User: The target is the bacterial 5-methylcytosine-specific restriction endonuclease McrA, possibly just one domain: MAFTDTIKKEAFSRAKDKCEKCGKQLVWTNHNEGERGAWQAHHKTSVSAGGKDYLSNCMILCLDCHKKTRTYGSH

The starting antibody Fv, numbered sequentially along each chain, is: VH: EVQLLESGPELVRLGASVKVSCKASGYTFTDGTAYWVKQSHGKSLEWIGYIDLEFGGASYNQKFKGKATLTVDKSSSTAFMHLNSLTSEDSAVYYCARQVVSTYTPKENFYWGQGTSVTVSS VL: DIVMTQAAPSVPVTPGESVSISCRSSKSLFVPGFPIRLYWFLQRPGQSPQLLIYRVSNRASGVPDRFSGSGSGTAFTLRISKVEAEDVGVYYCMQDQVTPTTFGGGTKLDVK

Structure prediction before any mutation:
């Protein structure tokens, strides 16, 4: 399962259009490398670890911060 | 419920620094943002910045960049605001406030500390 | 920066009457599909602000139903029906839609 648009919009508003880790200004429509303010919704607790698609588990991250959440587990 | 306790009043000299603390207690919320707000005597409220209590992401009003630095100690649920190079124009009451959003609904609360009076003397 | 304007610095009212307090933003706060982050706070004499209304029209927990909010775009209103003596204080609007967060100048409710 993935976060719904409703949950992502609520999380994005909670985050005040900024990366919740670093404060970088984000753009709702931008999700790809190279785009201004690109971002992803991140599961605080991964789906494989039993994390649910709830607002409380939805973290809004710029792409740079999102990559950092996966770097440790890749090595 | 949620309570915010700020550090006590400060009388400080011109050019010095001050660090105001804001300790949260009560129920743990999944999302927490600490706002810092300045209220000069007889004037309106002015946003200084906010900081995410879990992850430390900070955003500042440009007017206060270089004046204020926001930090958080996650283990004690305490937010801090450091003001440097104080002038008489920095004399004000400083509030911390915490915006909390419910887990499953878009319900919100705002909780305010009692305010910290900072008086800058020559 | 979005300037929040409360045109009336003070509004006199007699207990039992209704009153409206206006707040205008210098730019529209409307974004399709997103909540409008417009808030109302009351600061009673000698106290910290307290939240009355979040997201334009939602009452915060414990706020009496005589308080209501409305508006969209650039124009927002706080209505207080059947004003009571304890409603005295300064009412502030705040937008948190666009950084930096900004407050209105406040409107003092002068209960006669």
């Amino acid at each position: 399962m993935a976060f719904t648009d409703t949950i992502k919009k609520e999380a994005f508003s909670r985050a005040k259009d900024k990366c919740e880790k670093c404060g970088k200004q984000l753009v709702w429509t931008n999700h790809n490398e190279g785009e201004r303010g690109a971002w992803q919704a991140h599961h605080k607790t991964s789906v494989s670890a039993g994390g649910k698609d709830y607002l409380s588990n939805c973290m809004i991250l710029c792409l740079d911060c999102h990559k950092k959440t996966r770097t440790y587990g890749s090595h | 419920e949620v309570q915010l306790l700020e550090s006590g009043p400060e009388l400080v000299r011109l050019g010095a620094s001050v660090k105001v603390s804001c300790k949260a207690s009560g129920y743990t919320f999944t999302d927490g943002t600490a706002y810092w707000v300045k209220q000069s005597h007889g004037k309106s409220l002015e946003w200084i910045g906010y900081i995410d209590l879990e992850f430390g992401g900070a955003s500042y009003n440009q007017k206060f960049k270089g004046k204020a630095t926001l930090t958080v100690d996650k283990s004690s649920s305490t937010a801090f605001m450091h003001l440097n190079s104080l002038t008489s124009e920095d004399s004000a009451v400083y509030y911390c406030a915490r915006q909390v959003v419910s887990t499953y609904t878009p319900k919100e609360n705002f909780y305010w500390g009692q305010g910290t009076s900072v008086t800058v003397s020559s | 920066d979005i300037v929040m304007t409360q045109a009336a610095p003070s509004v006199p009212v007699t207990p039992g009457e209704s009153v409206s307090i206006s707040c205008r933003s210098s730019k529209s706060l409307f974004v399709p599909g997103f909540p409008i982050r417009l808030y109302w706070f009351l600061q009673r004499p000698g106290q910290s602000p307290q939240l009355l209304i979040y997201r334009v029209s939602n009452r915060a927990s414990g706020v009496p139903d005589r308080f209501s909010g409305s508006g969209s775009g650039t124009a927002f209103t706080l209505r207080i029906s059947k004003v009571e003596a304890e409603d005295v204080g300064v009412y502030y609007c705040m937008q948190d839609q666009v950084t930096p967060t900004t407050f209105g100048g406040g409107t003092k409710l002068d209960v006669k």

Advisor: Every structure and binding outcome here comes from prediction, not measurement.

User: In which direction does light-chain G33W push binding?

Advisor: Downward, in the prediction. Light-chain Gly33 only grazes the target's Lys9, and with tryptophan there the complex cannot be placed reliably. The loop may need glycine's flexibility or lack room for a large ring. The starting design remains the template.

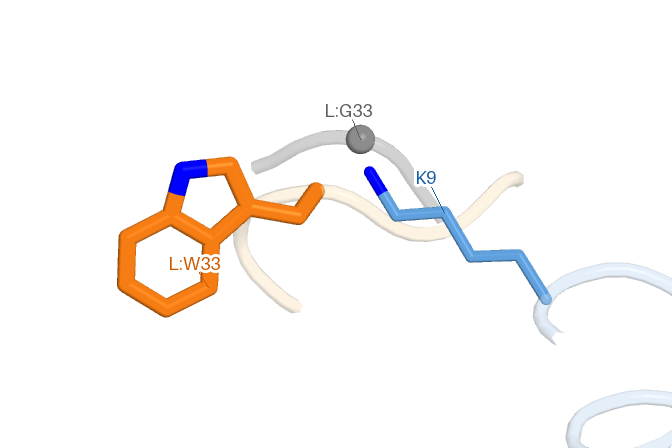
Light-chain G33W is shown near target Lys9, with the old residue gray, the new one orange and target residues blue. These views use one predicted model apiece and draw its polar contacts as dashes; the text follows the consensus of the predictions, so the two can differ.

User: Is binding diminished in the variant with heavy-chain A58Y and light-chain P35N?

Advisor: Yes, predicted binding is diminished, so neither change is kept. In the template, heavy-chain Ala58 brushes target Cys22 and Gly23, while light-chain Pro35 rests against target Ser13. The variant has no dependable pose. Crowding by tyrosine or loss of proline's rigidity could be responsible.

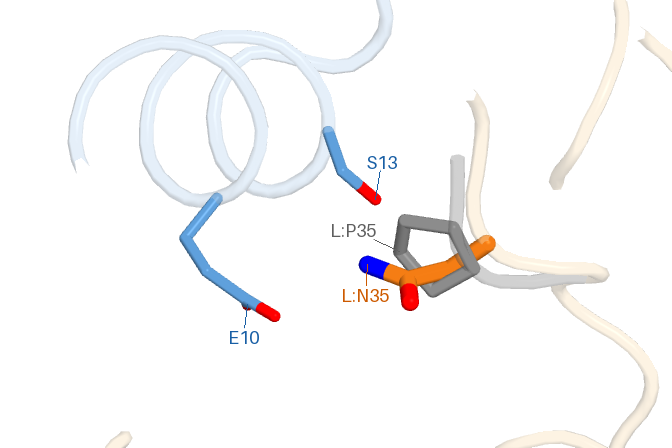
Light-chain P35N is overlaid on the template's pose beside target Glu10 and Ser13.

User: Suppose heavy-chain T30N and light-chain R55K are introduced. What happens to binding?

Advisor: It is expected to weaken, and the template stands. Heavy-chain Thr30 has no consistent target contact here, but light-chain Arg55 forms a salt bridge with target Glu10. Lysine keeps the charge with less reach and fewer hydrogen-bond donors. That may matter, though the variant's placement is too uncertain to tell.

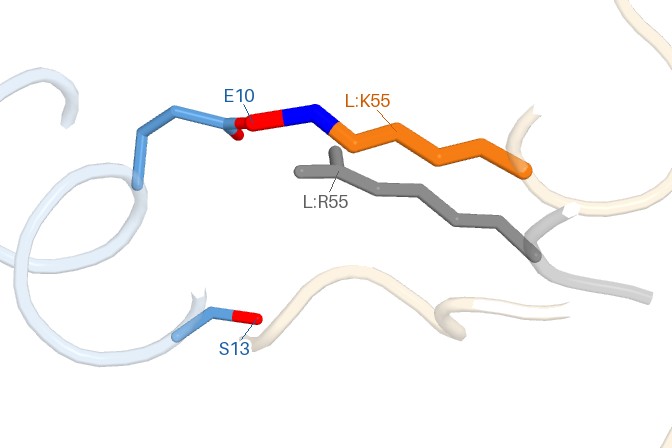
Light-chain R55K is shown with target Glu10 and Ser13.

User: Would heavy-chain P106F with light-chain T99I compromise the hold on the target?

Advisor: Unlikely; the modelled hold tightens. Heavy-chain Pro106 hardly reaches target Glu10, whereas phenylalanine lies against Thr6, Ile7 and Glu10 on one target helix and Leu55 on another. Light-chain Ile99 keeps threonine's contact with target Lys18 and adds Lys16. Both changes plausibly bury more nonpolar surface, including the carbon stems of charged side chains, so neither takes sole credit.

Elsewhere, heavy-chain Tyr104 gains a hydrogen bond to target Tyr54, while heavy-chain Tyr35, Phe55 and Thr103 lose their respective packing against target Lys16, Lys21 and Ser56. Light-chain Arg37 also comes near the like charge of target Lys16. This variant becomes the template.

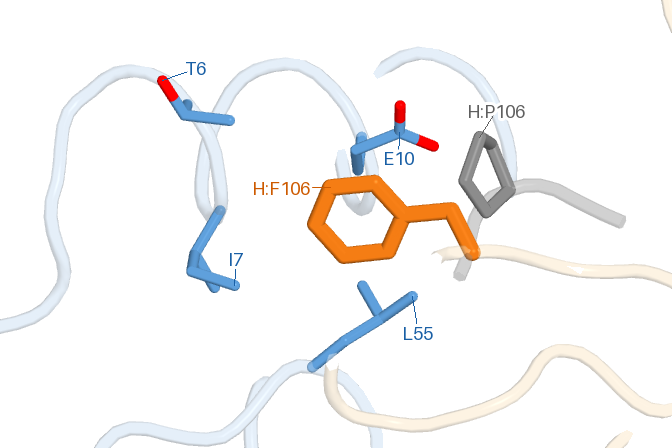
Heavy-chain P106F is shown with target Thr6, Ile7, Glu10 and Leu55.

User: Rate heavy-chain V100F with light-chain F34Y as positive, negative or null for affinity.

Advisor: Strongly negative, by prediction, and both are dropped. Heavy-chain Val100 makes no lasting target contact, while light-chain Phe34 nestles among target Lys9, Phe12 and Trp28. No trustworthy arrangement emerges for the variant. A hydroxyl may suit that largely nonpolar patch poorly, or the added heavy-chain bulk may distort its loop.

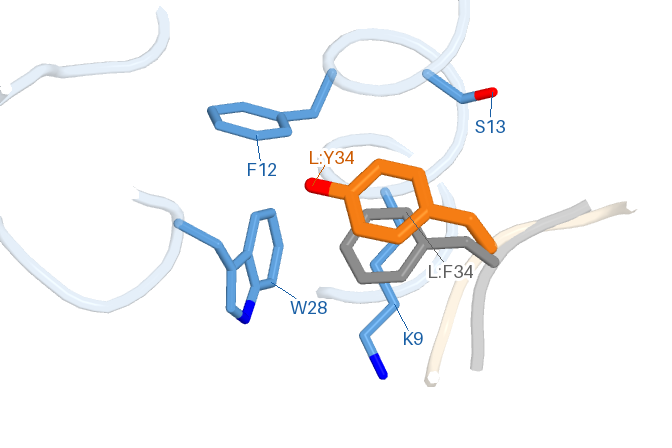
Light-chain F34Y is overlaid on the template's pose beside target Lys9, Phe12, Ser13 and Trp28.

User: Which way do heavy-chain F106L and light-chain I99L push binding?

Advisor: Sharply downward, as computed. The template keeps heavy-chain Phe106 against the target helices and light-chain Ile99 against target Lys16 and Lys18. With leucine at both positions, the binding geometry becomes uncertain. Since both remain hydrophobic, shape may matter at one or both sites.

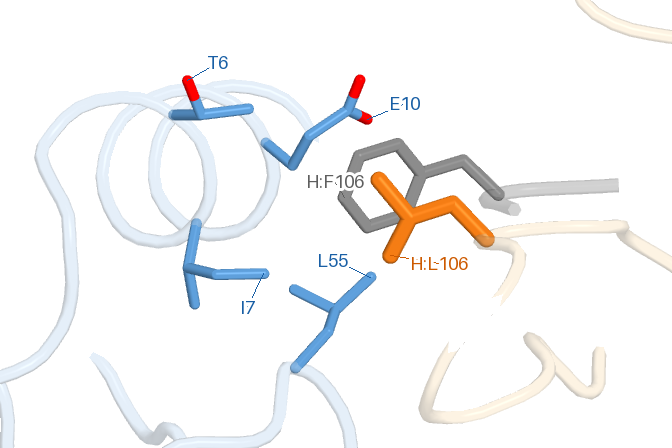
Heavy-chain F106L is shown with target Thr6, Ile7, Glu10 and Leu55.

User: Is binding diminished in the heavy-chain T103D variant?

Advisor: No; predicted binding is enhanced. Threonine simply leans on target Tyr54. Aspartate preserves that contact and adds hydrogen bonds to the backbone of target Leu55 and Ser56 and to the Ser56 side chain. These residues begin a helix, where exposed backbone NH groups generally welcome a carboxylate, which probably explains the gain. The change joins the template.

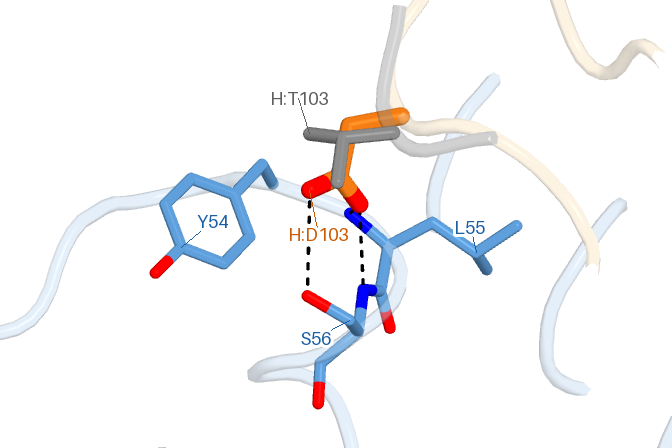
Heavy-chain T103D is shown with target Tyr54, Leu55 and Ser56.

User: Suppose the heavy chain takes F55H and D103N. What happens?

Advisor: Binding is predicted to weaken, so the template stays. The contacts do not explain it: histidine meets target Met59 as phenylalanine does, and asparagine retains aspartate's contacts with target Tyr54, Leu55 and Ser56. A neutral amide may form weaker hydrogen bonds, or the more polar ring may suit methionine less well.

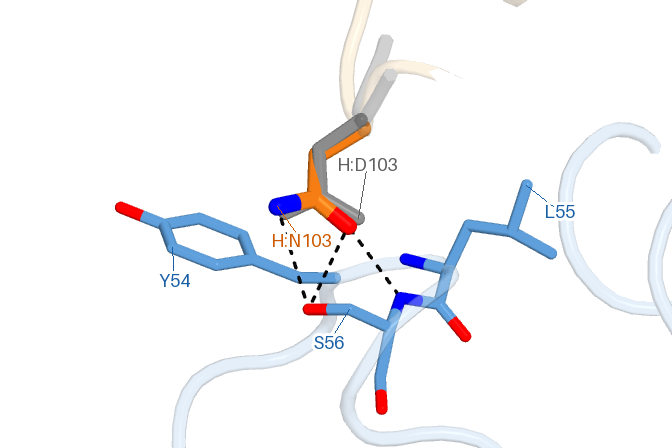
Heavy-chain D103N is shown with target Tyr54, Leu55 and Ser56.

User: Would heavy-chain F55I with light-chain P35R compromise the hold?

Advisor: Yes, the modelled hold loosens, and neither is adopted. Heavy-chain Ile55 keeps the contact with target Met59 and adds Lys21. Light-chain Arg35 trades proline's packing against target Ser13 for a salt bridge with Glu10, but light-chain Arg55 loses its own bridge to that glutamate. The new pairing seems merely to replace an existing one.

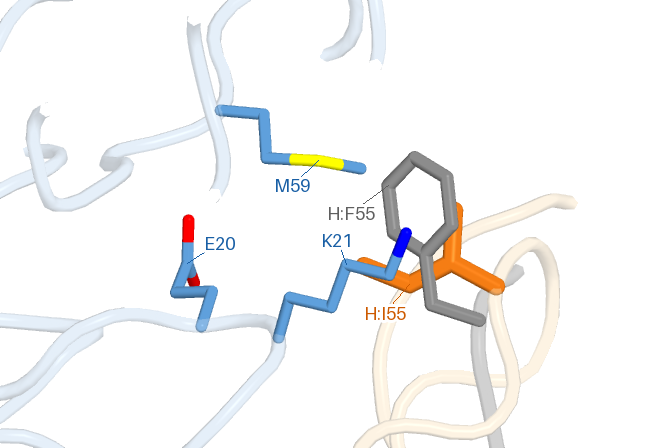
Heavy-chain F55I is shown with target Glu20, Lys21 and Met59.

User: How do heavy-chain D52N and G57T rate for affinity: positive, negative or null?

Advisor: Positive, according to the prediction. Heavy-chain Asp52 sits near the like charge of target Glu20; asparagine only skims Glu20 and Met59 and presumably relieves the repulsion. Where glycine scarcely meets target Lys21, heavy-chain Thr57 hydrogen-bonds to its backbone and presses against both Lys21 and Cys22. Heavy-chain Phe55 also gains packing against target Glu20 and Leu61. Both changes enter the template, their separate contributions unknown.

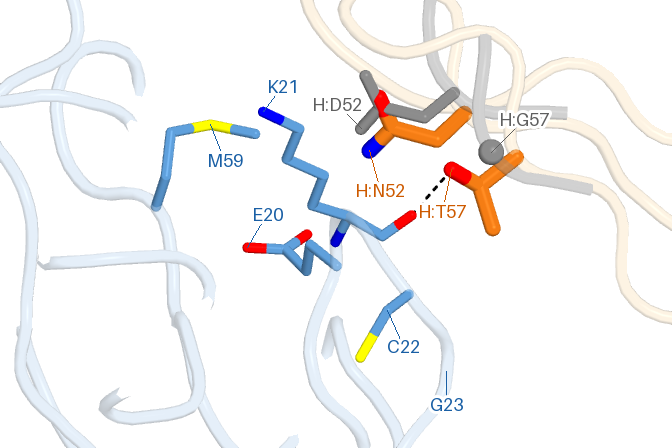
Heavy-chain G57T and D52N are shown with target Glu20, Lys21, Cys22, Gly23 and Met59.

User: In which direction do heavy-chain D103H and light-chain R55L move binding?

Advisor: Far downward, as modelled. Heavy-chain His103 still touches target Tyr54 but loses the hydrogen bonds to Leu55 and Ser56. Light-chain Leu55 only grazes target Glu10 and cannot replace arginine's salt bridge. Removing polar anchors at both sites probably explains the large drop. The template is unchanged.

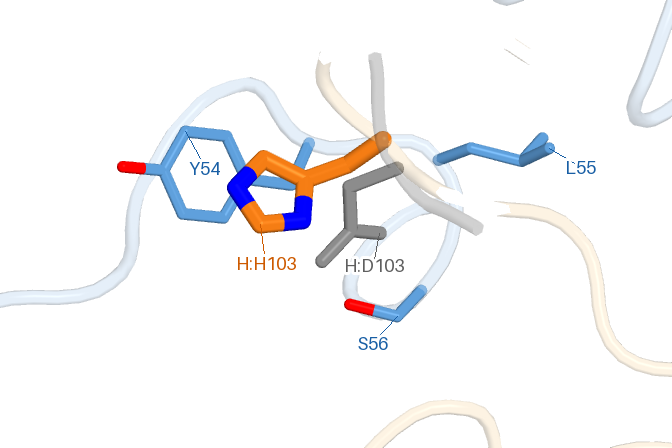
Heavy-chain D103H is shown with target Tyr54, Leu55 and Ser56.

User: Is binding diminished with heavy-chain F106I?

Advisor: Yes, computed binding is diminished, so phenylalanine stays. Isoleucine retains target Glu10 but gives up Thr6, Ile7 and Leu55, and light-chain Arg37 loses its packing against target Ser13. A side chain that branches next to the backbone may fit this site awkwardly.

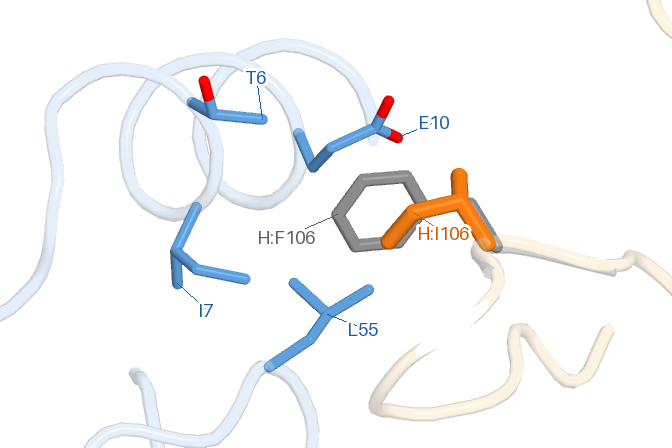
Heavy-chain F106I is shown with target Thr6, Ile7, Glu10 and Leu55.

User: Suppose heavy-chain D103E and F106H go in together. What becomes of binding?

Advisor: It is expected to weaken, and both are set aside. Heavy-chain Glu103 touches target Tyr54 without aspartate's hydrogen bonds, suggesting that the same charge on a longer arm misses the geometry. Of phenylalanine's target partners, heavy-chain His106 keeps only Leu55. New packing of light-chain Pro35 against target Glu10 and light-chain Arg37 against target Arg14 apparently fails to compensate.

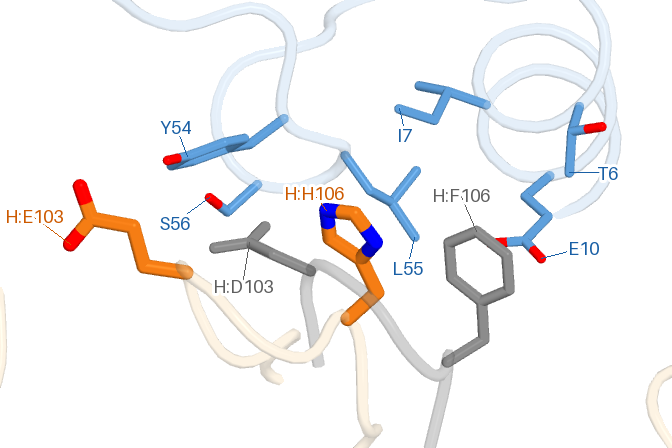
Heavy-chain F106H and D103E are shown with target Thr6, Ile7, Glu10, Tyr54, Leu55 and Ser56.

User: Would heavy-chain Y104T with F106L compromise the hold?

Advisor: Unlikely; the predicted hold stays about the same, and the template is retained. Heavy-chain Thr104 loses tyrosine's hydrogen bond and packing with target Tyr54, and heavy-chain Leu106 keeps only target Glu10. Heavy-chain Asp103 gains packing against target Ser56, but the contacts do not fully explain this tolerance. Leucine sheds the same partners as isoleucine, so lost packing alone seems insufficient to explain F106I. Likewise, the earlier drop with F106L may reflect light-chain I99L or the different template.

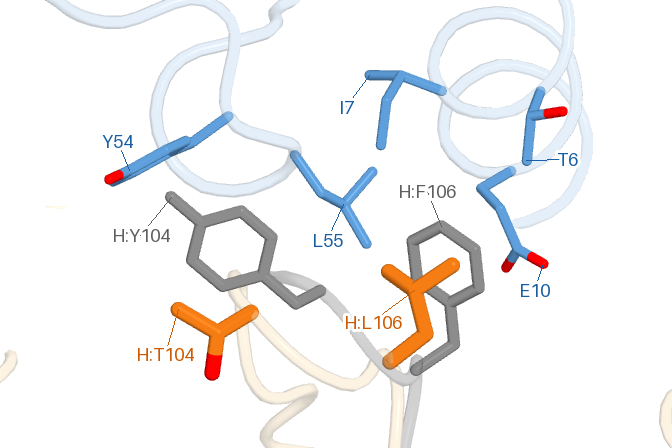
Heavy-chain F106L and Y104T are shown with target Thr6, Ile7, Glu10, Tyr54 and Leu55.

User: Rate heavy-chain N52H as positive, negative or null for affinity.

Advisor: Null, as far as the prediction can tell. Asparagine lightly touches target Glu20 and Met59, while histidine sits more firmly against Glu20. Neither is negatively charged, which may matter more here than close packing. The template keeps asparagine.

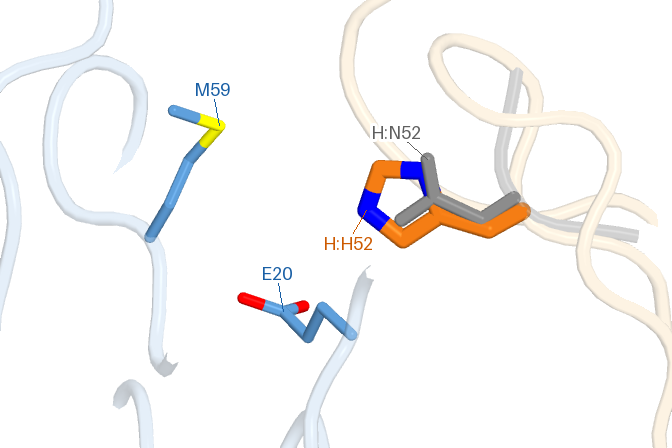
Heavy-chain N52H is shown with target Glu20 and Met59.

User: Which way does heavy-chain D31G push binding?

Advisor: Nowhere much; modelled binding stays put, as does the template. Aspartate's salt bridge with target Lys44 disappears, leaving glycine in faint contact with target Arg14 and Lys44. The bridge may be dispensable because heavy-chain Glu54 also pairs with that lysine.

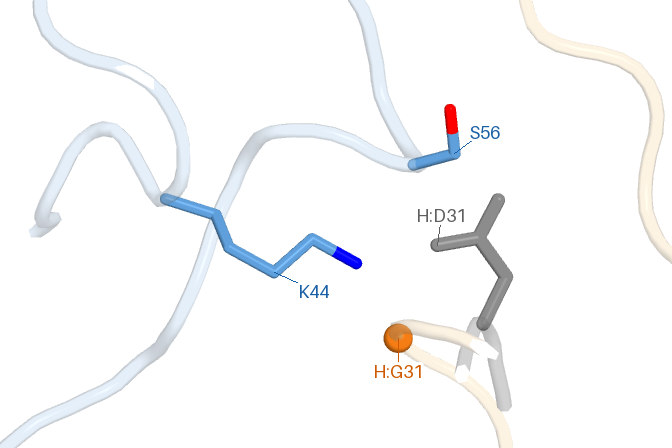
Heavy-chain D31G is shown with target Lys44 and Ser56.

User: Is binding diminished with heavy-chain F55E and light-chain Q97E?

Advisor: Yes, it is predicted to fall, and neither change is kept. Heavy-chain Phe55 spans target Glu20, Lys21, Met59 and Leu61. Glutamate gains a salt bridge to Lys21 and still meets Met59, but loses Glu20 and Leu61. Light-chain Glu97 loses glutamine's glancing contact with target Lys16. The bridge may be a poor exchange for the ring's coverage, though either change could contribute.

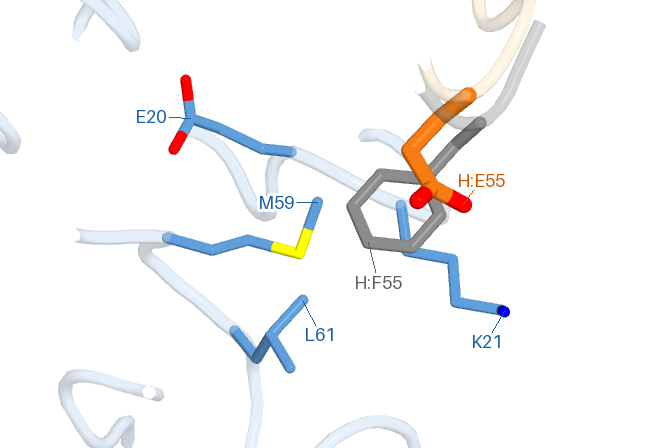
Heavy-chain F55E is shown with target Glu20, Lys21, Met59 and Leu61.

User: Which design is best overall?

Advisor: The template carrying heavy-chain D52N, G57T, T103D and P106F with light-chain T99I. Its predicted binding is far better than the starting design's, with moderate confidence in the modelled interface.

Its sequence is: VH: EVQLLESGPELVRLGASVKVSCKASGYTFTDGTAYWVKQSHGKSLEWIGYINLEFGTASYNQKFKGKATLTVDKSSSTAFMHLNSLTSEDSAVYYCARQVVSDYTFKENFYWGQGTSVTVSS VL: DIVMTQAAPSVPVTPGESVSISCRSSKSLFVPGFPIRLYWFLQRPGQSPQLLIYRVSNRASGVPDRFSGSGSGTAFTLRISKVEAEDVGVYYCMQDQVIPTTFGGGTKLDVK

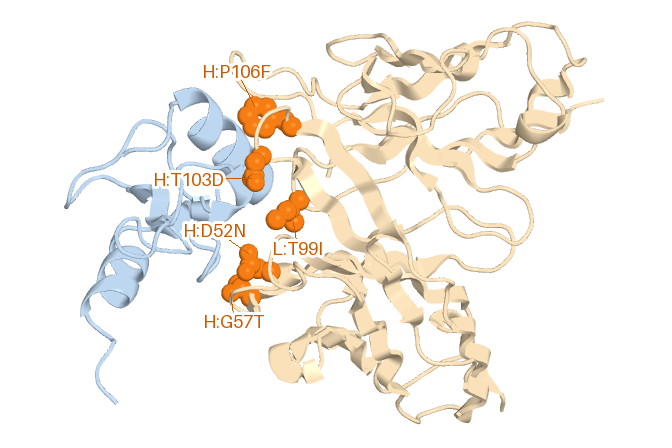
The whole final complex is shown with the target pale blue, the binder pale orange and side chains that differ from the start as orange spheres.

User: What does this target want from a binder?

Advisor: The predictions favor a short carboxylate at heavy-chain 103, hydrogen-bonding to target Leu55 and Ser56; this is the one gain traced to a single change. They favor phenylalanine at heavy-chain 106 against the target helices, with leucine tolerated in one setting, and at heavy-chain 55 over target Met59 and Leu61. Along the target loop from Glu20 to Cys22, they prefer an uncharged heavy-chain 52 together with threonine at 57.

On the light chain, the favored design sets aromatic Phe34 against target Phe12 and Trp28, Pro35 against target Ser13, and hydrophobic Ile99 along target Lys16 and Lys18. Salt bridges join light-chain Arg55 to target Glu10, light-chain Asp96 to target Lys16, and heavy-chain Glu54 to target Lys44. Heavy-chain 31 and 104 appear more forgiving.

The predictions argue against tryptophan at light-chain 33 and isoleucine at heavy-chain 106. Less certainly, because the evidence comes from paired changes, they discourage replacing heavy-chain Asp103 or Phe55, or light-chain Phe34, Pro35, Arg55 or Ile99. Similar chemistry does not guarantee a safe swap, and a new salt bridge may not repay the contacts it displaces.